Target, an excisionase from Clostridia: MSYETVPGKETDPSRDQKYESPLMTFEEFLAYLKIGRTKGRELTRNPNYRFVVRIGRKVMVHKELLDDYLKKAAKYGLDI

Starting binder, a nanobody of 115 residues: QVQLQESGGGLVQAGGSLRLSCAASGSDISKYDTTWYRQAPGKQREWVATMDENGSLFYASSVEGRFTLSRDNAKNTVYLQMNSLKPEDTAVYYCNLENSKGNYWGQGTQVTVSS

The site on the target has two parts. One is a helical stretch that presents Leu65, Asp68, Tyr69, Lys72, Ala73, Lys75 and Tyr76, with Leu78 in the loop just beyond. The other is a loop running from Asn48 to Phe51, which includes Arg50. Together they mix positive charges with aromatic and aliphatic surface.

The starting nanobody meets this site mostly through CDR2, joined by Asp33 in CDR1, Glu98 in CDR3 and Trp47 in the framework. Residues are numbered sequentially along each chain, without an antibody numbering scheme. Every structure and binding outcome here is a computational prediction, not a measurement. Each mutant is compared with the template, meaning the best design so far.

## Leu57Ala

Shortening the binder's CDR2 residue with Leu57Ala lowers predicted affinity. Leu57 forms a backbone-to-backbone hydrogen bond with the target's Asn48 and rests its side chain against the same residue. The mutant cannot be placed on the target with confidence. Alanine could still make the backbone bond, so the loss of side-chain packing is the likelier cause.

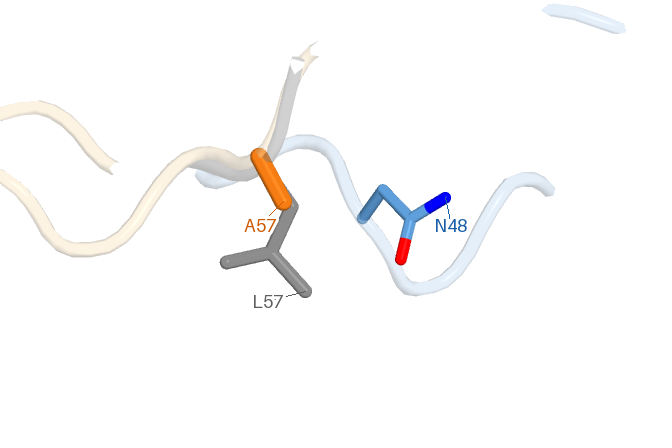
Leu57Ala beside the target's Asn48, with the old side chain in gray, the new one in orange and the target in blue. Here and below, any dashes link polar atoms that lie close in one sampled model; a bond that most other predictions lack is treated as absent in the text.

## Gly55Leu

Gly55Leu, also in CDR2, is predicted to be neutral. The glycine only grazes the target's Asn48 and Arg50, whereas leucine reaches far enough to lie against Arg50. There appears to be room for a side chain here, but the added contact brings no predicted gain, and the template keeps glycine.

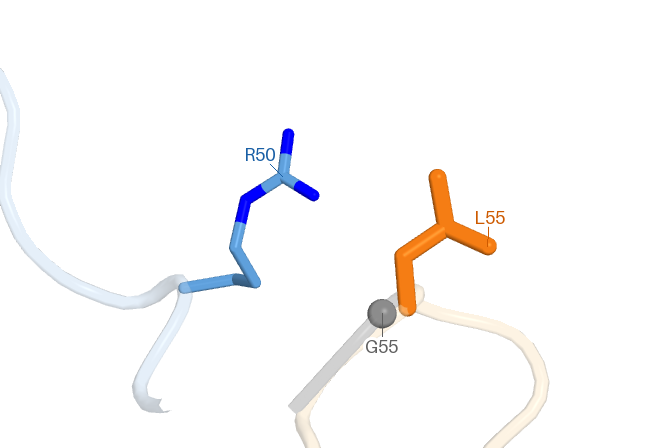
Gly55Leu with the target's Arg50.

## Leu57Ile

With Leu57Ile, predicted binding is unchanged. Isoleucine keeps both the backbone hydrogen bond and the packing with the target's Asn48. Set beside the alanine result, this suggests that hydrophobic bulk matters more than its exact branching.

Elsewhere, the binder's Thr50 loses its hydrogen bond to the target's Tyr76, and the binder's Asp52 loses its salt bridge to the target's Lys72, at no evident net cost. Leucine stays.

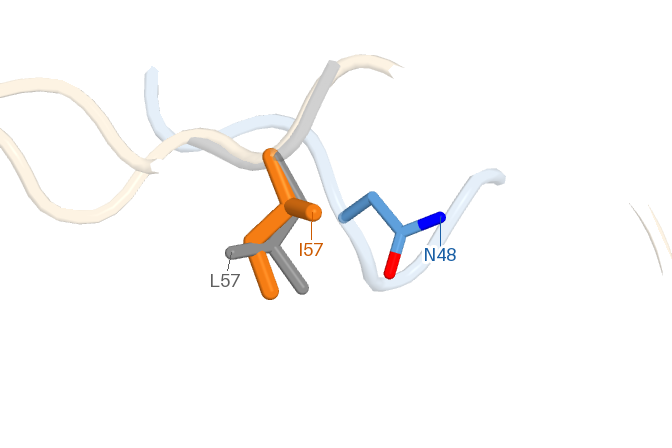
Leu57Ile next to the target's Asn48.

## Asp33Gly

The CDR1 substitution Asp33Gly is predicted to be deleterious. Asp33 forms a salt bridge with the target's Lys72, and without it no reliable binding arrangement emerges. Glycine removes the negative charge and also makes the backbone more flexible, either of which could account for the result.

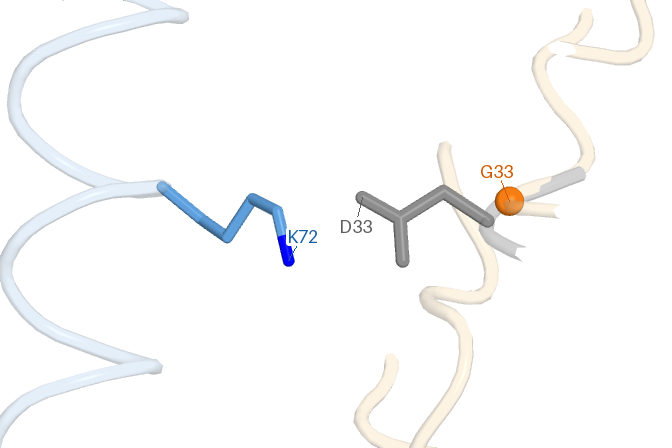
Asp33Gly and the target's Lys72.

## Glu98Tyr

In CDR3, Glu98Tyr ranks worse than the template. The glutamate pairs with the positive charge of the target's Lys75, while the mutant's position on the target is uncertain. A neutral aromatic ring cannot form that salt bridge, which is a plausible reason for the drop.

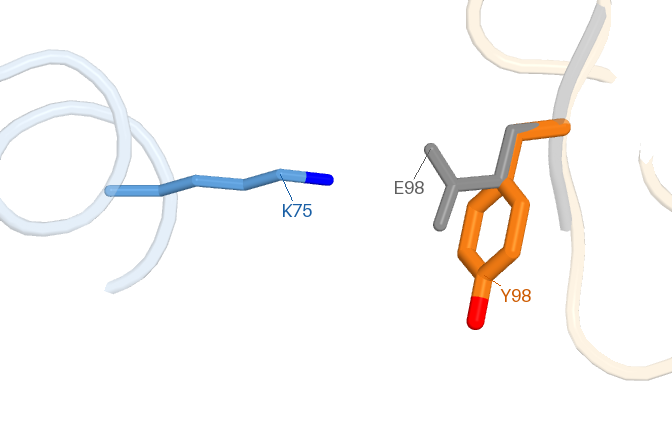
Glu98Tyr near the target's Lys75, with the mutant laid onto the template's pose.

## Tyr59Asn

Predicted affinity is lower for Tyr59Asn. This CDR2 tyrosine makes only glancing contact with the target's Asn48 and Leu78, yet the mutant yields no dependable model of the complex. The direct contacts do not explain the loss.

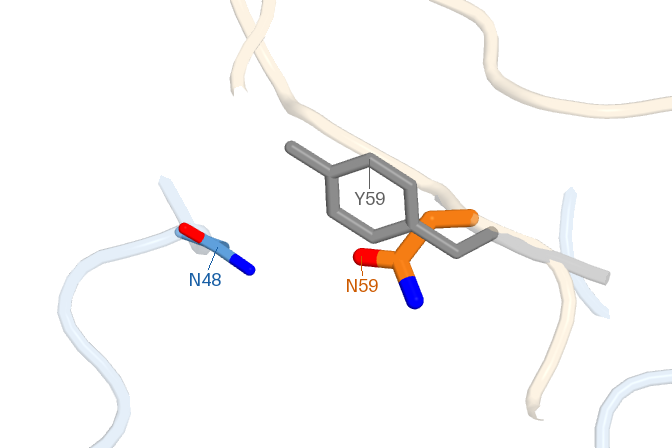
Tyr59Asn beside the target's Asn48.

## Phe58Trp

Enlarging a CDR2 ring with Phe58Trp reduces predicted binding. Phe58 sits against the target's Tyr69, Lys72 and Leu78, where a ring, a lysine's carbon chain and a leucine offer nonpolar surface. Tryptophan may be too bulky for this space, although the mutant's placement is too uncertain to establish a clash.

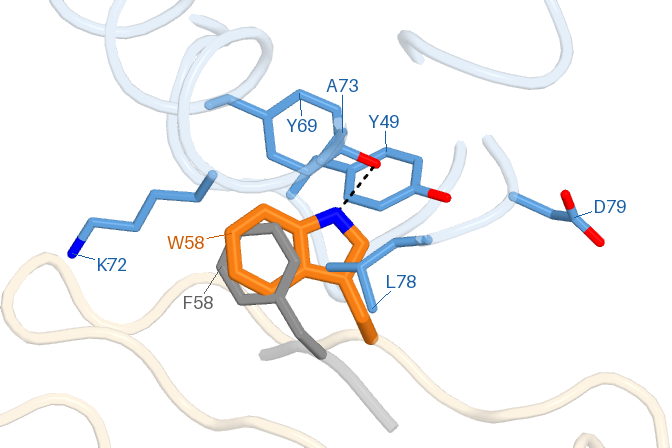
Phe58Trp among the target's Tyr49, Tyr69, Lys72, Ala73, Leu78 and Asp79.

## Thr34Val

Thr34Val in CDR1 ranks about level with the template. Valine has nearly the shape of threonine, with a methyl group in place of the hydroxyl. Neither residue is in consistent contact with the target, which fits the lack of effect. The starting design remains the template.

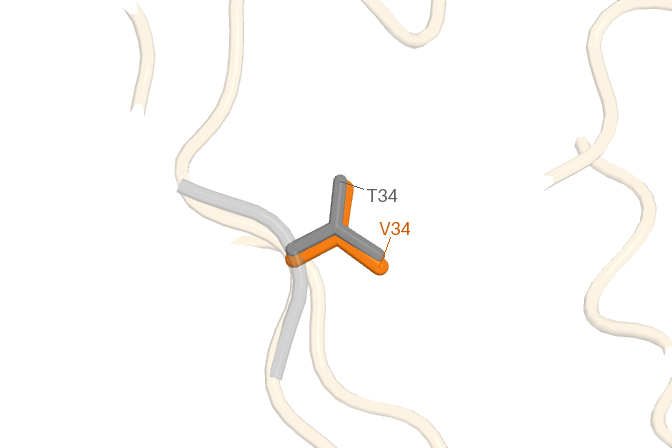
Thr34Val, with no target residue close enough to be drawn.

## Thr35Val

The same exchange one position along, Thr35Val, is predicted to be beneficial. Both threonine and valine only brush the target's Tyr76, so the contacts offer no clear explanation. A less polar group may sit more comfortably near the ring, but that is a guess. Val35 is carried forward into the new template.

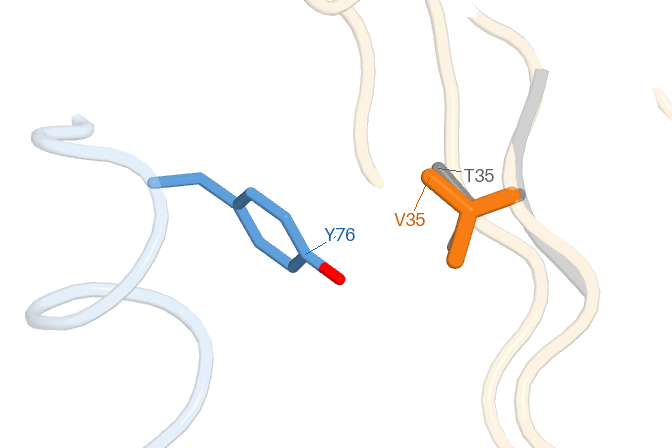
Thr35Val near the target's Tyr76.

## Tyr59Lys

On the Val35 template, Tyr59Lys gives lower predicted affinity. The tyrosine again lies at the fringe of the target's Asn48 and Leu78, and again its replacement leaves the complex poorly defined. Since neutral asparagine and charged lysine both rank worse, the missing ring is a likelier cause than the added charge. It may help hold CDR2 in shape.

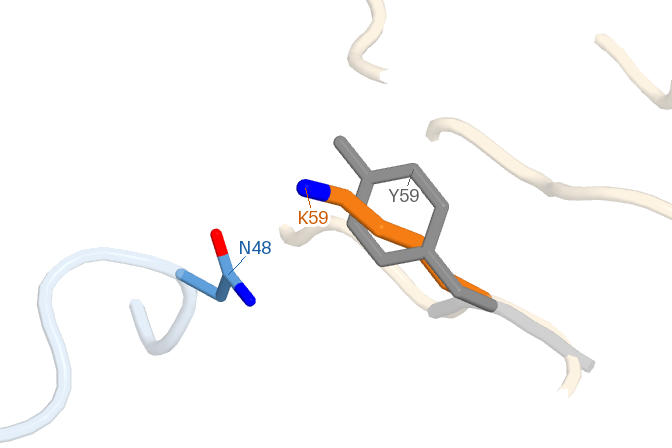
Tyr59Lys with the target's Asn48.

## Asp52Phe

Predicted binding is sharply reduced by Asp52Phe in CDR2. In this template the aspartate forms a salt bridge with the target's Lys72, and the mutant finds no convincing fit. Phenylalanine both removes a charge and puts a large ring where a short side chain sat, and this mutant cannot separate the two effects.

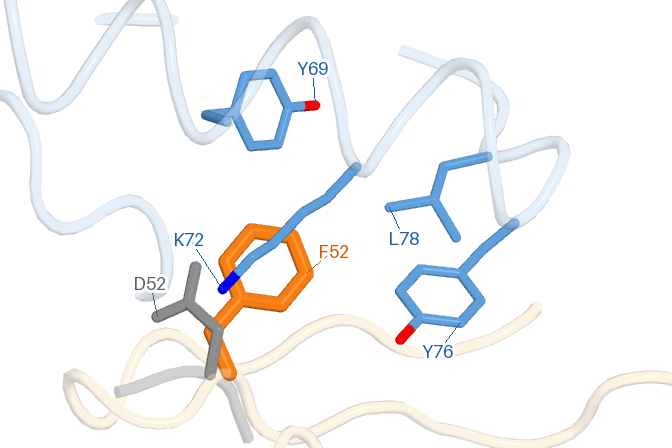
Asp52Phe with the target's Tyr69, Lys72, Tyr76 and Leu78.

## Ser56Asn

Predicted affinity is higher with Ser56Asn, another CDR2 substitution. Serine hydrogen bonds to the backbone of the target's Arg50, and asparagine preserves that bond. Its longer amide side chain may reach the backbone with better geometry, though the contacts alone do not show why it is favored.

The gain comes even though the binder's Asp52 loses its salt bridge to the target's Lys72. The template now carries Val35 and Asn56.

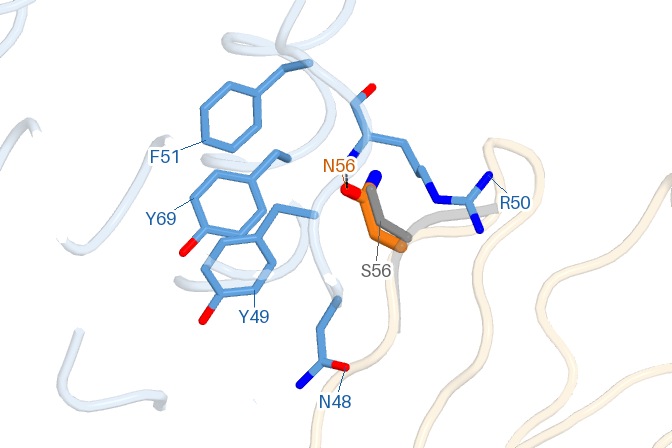
Ser56Asn beside the target's Asn48, Tyr49, Arg50, Phe51 and Tyr69.

## Phe58Leu

Phe58Leu greatly improves predicted binding. In this template phenylalanine touches the target's Tyr69, Lys72, Ala73 and Leu78, while the smaller leucine retains only Lys72 and Leu78. Meanwhile the binder's Asp33 gains packing against the target's Lys72 and a hydrogen bond to its Tyr76.

One reading is that a smaller side chain lets CDR1 settle closer to the helix, which also fits the poorer ranking of the larger tryptophan. A residue can give up contacts of its own while the modelled interface as a whole improves. Leu58 joins Val35 and Asn56 in the template.

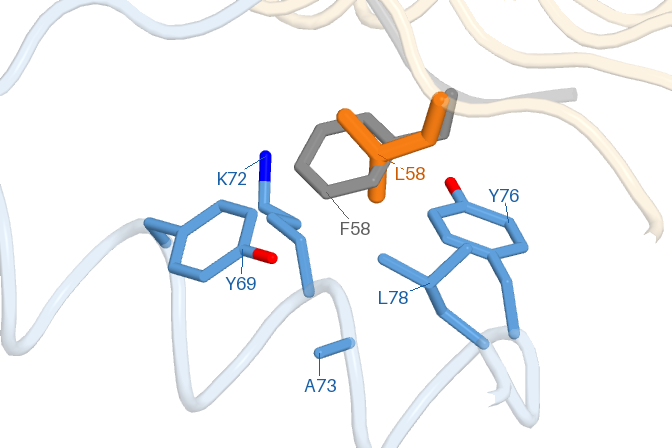
Phe58Leu among the target's Tyr69, Lys72, Ala73, Tyr76 and Leu78.

## Asp52Gln

Asp52Gln is predicted to be strongly deleterious. By now Asp52 lies against the target's Lys72 without a salt bridge, so the loss of that bond cannot be the explanation. The mutant has no trustworthy bound structure. Glutamine and phenylalanine are both uncharged and larger than aspartate, which suggests that this position needs a short side chain, a negative charge near the lysine, or both.

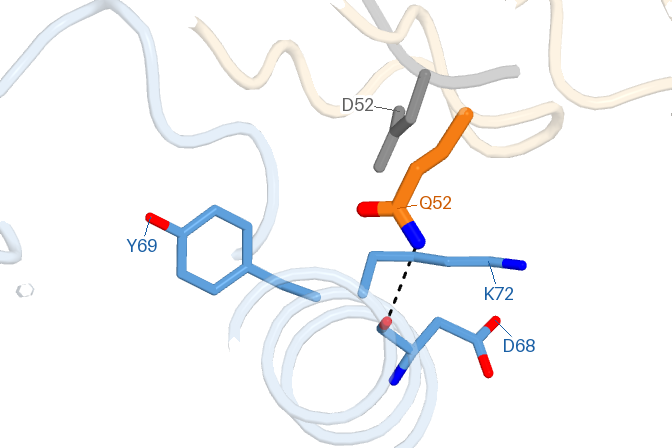
Asp52Gln with the target's Asp68, Tyr69 and Lys72.

## Val35Thr

Restoring the original residue with Val35Thr leaves predicted binding about the same. Valine now sits against the target's Tyr76, whereas threonine hardly reaches it. Valine's earlier advantage does not show with Asn56 and Leu58 present, so the value of a substitution seems to depend on the rest of the design. The template keeps Val35.

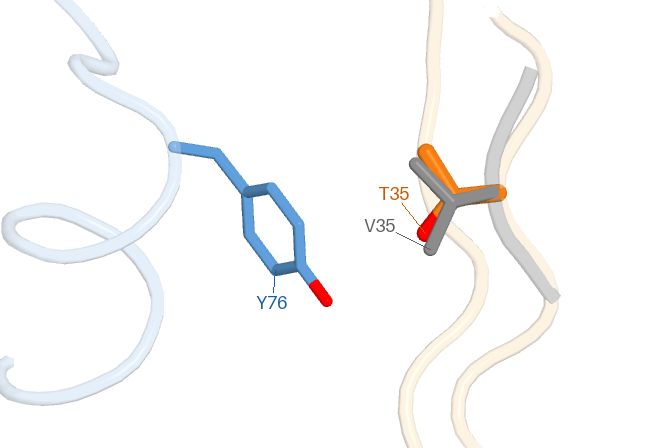
Val35Thr next to the target's Tyr76.

## Asn56Glu

The Asn56Glu mutant ranks far worse. Asn56 lies against the target's Arg50 and hydrogen bonds to its backbone, and with glutamate the complex is no longer confidently predicted. An acid might look like a natural partner for arginine, but the bond here is to the main chain. Serine and asparagine can both donate a hydrogen bond, while charged glutamate cannot and is also longer, which may explain the difference.

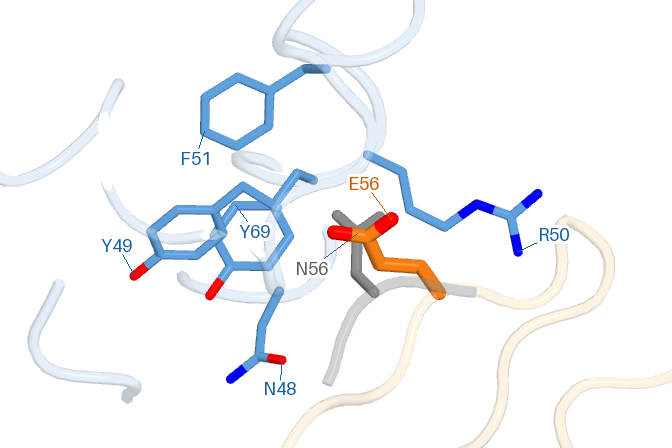
Asn56Glu beside the target's Asn48, Tyr49, Arg50, Phe51 and Tyr69.

## Glu98Tyr on a different template

Repeated alongside Val35, Asn56 and Leu58, Glu98Tyr again lowers predicted affinity. This time the new contact can be read: tyrosine leans on the target's Lys75, where glutamate made a salt bridge. Packing against this lysine appears to be a poor trade for pairing with its charge, and Glu98 stays.

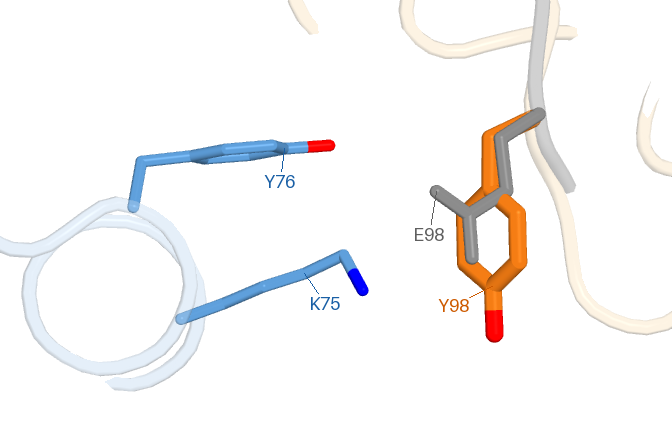
Glu98Tyr with the target's Lys75 and Tyr76.

## What this target wants

The best design overall: QVQLQESGGGLVQAGGSLRLSCAASGSDISKYDTVWYRQAPGKQREWVATMDENGNLLYASSVEGRFTLSRDNAKNTVYLQMNSLKPEDTAVYYCNLENSKGNYWGQGTQVTVSS

It carries Thr35Val, Ser56Asn and Phe58Leu, ranks far better than the starting nanobody, and has a confidently predicted interface.

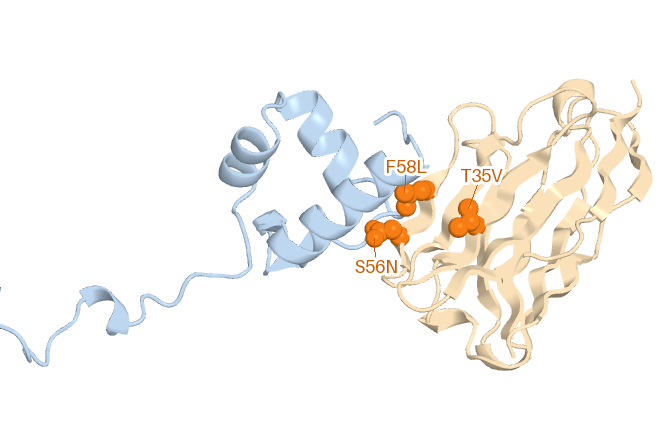
The whole final complex, with the target in pale blue, the binder in pale orange and the side chains changed by Thr35Val, Ser56Asn and Phe58Leu as orange spheres.

The predictions favor acidic side chains facing the target's lysines. The binder's Asp33 pairs with Lys72, its Glu98 pairs with Lys75, and its Asp52 is preferred beside Lys72 even without a salt bridge.

Next to these charges, they favor a medium-sized hydrophobic residue at binder position 58, with leucine ahead of phenylalanine and phenylalanine ahead of tryptophan. The binder's Val35, Trp47 and Thr50 cover the target's Tyr76, although threonine serves about as well at position 35 in the final design. Trp47 also touches the target's Leu78, and the binder's Asn54 hydrogen bonds to the target's Asp68. Positions 47, 50 and 54 are not varied, so their preferences remain open.

Along the target's loop, the predictions favor a compact hydrogen bond donor at binder position 56, with asparagine the best of those tried, and leucine or isoleucine at 57. They also favor keeping the binder's Tyr59, despite its slight contact. The changes they disfavor are removing the acids at 33, 52 or 98, placing glutamate at 56, trimming 57 to alanine and enlarging the ring at 58.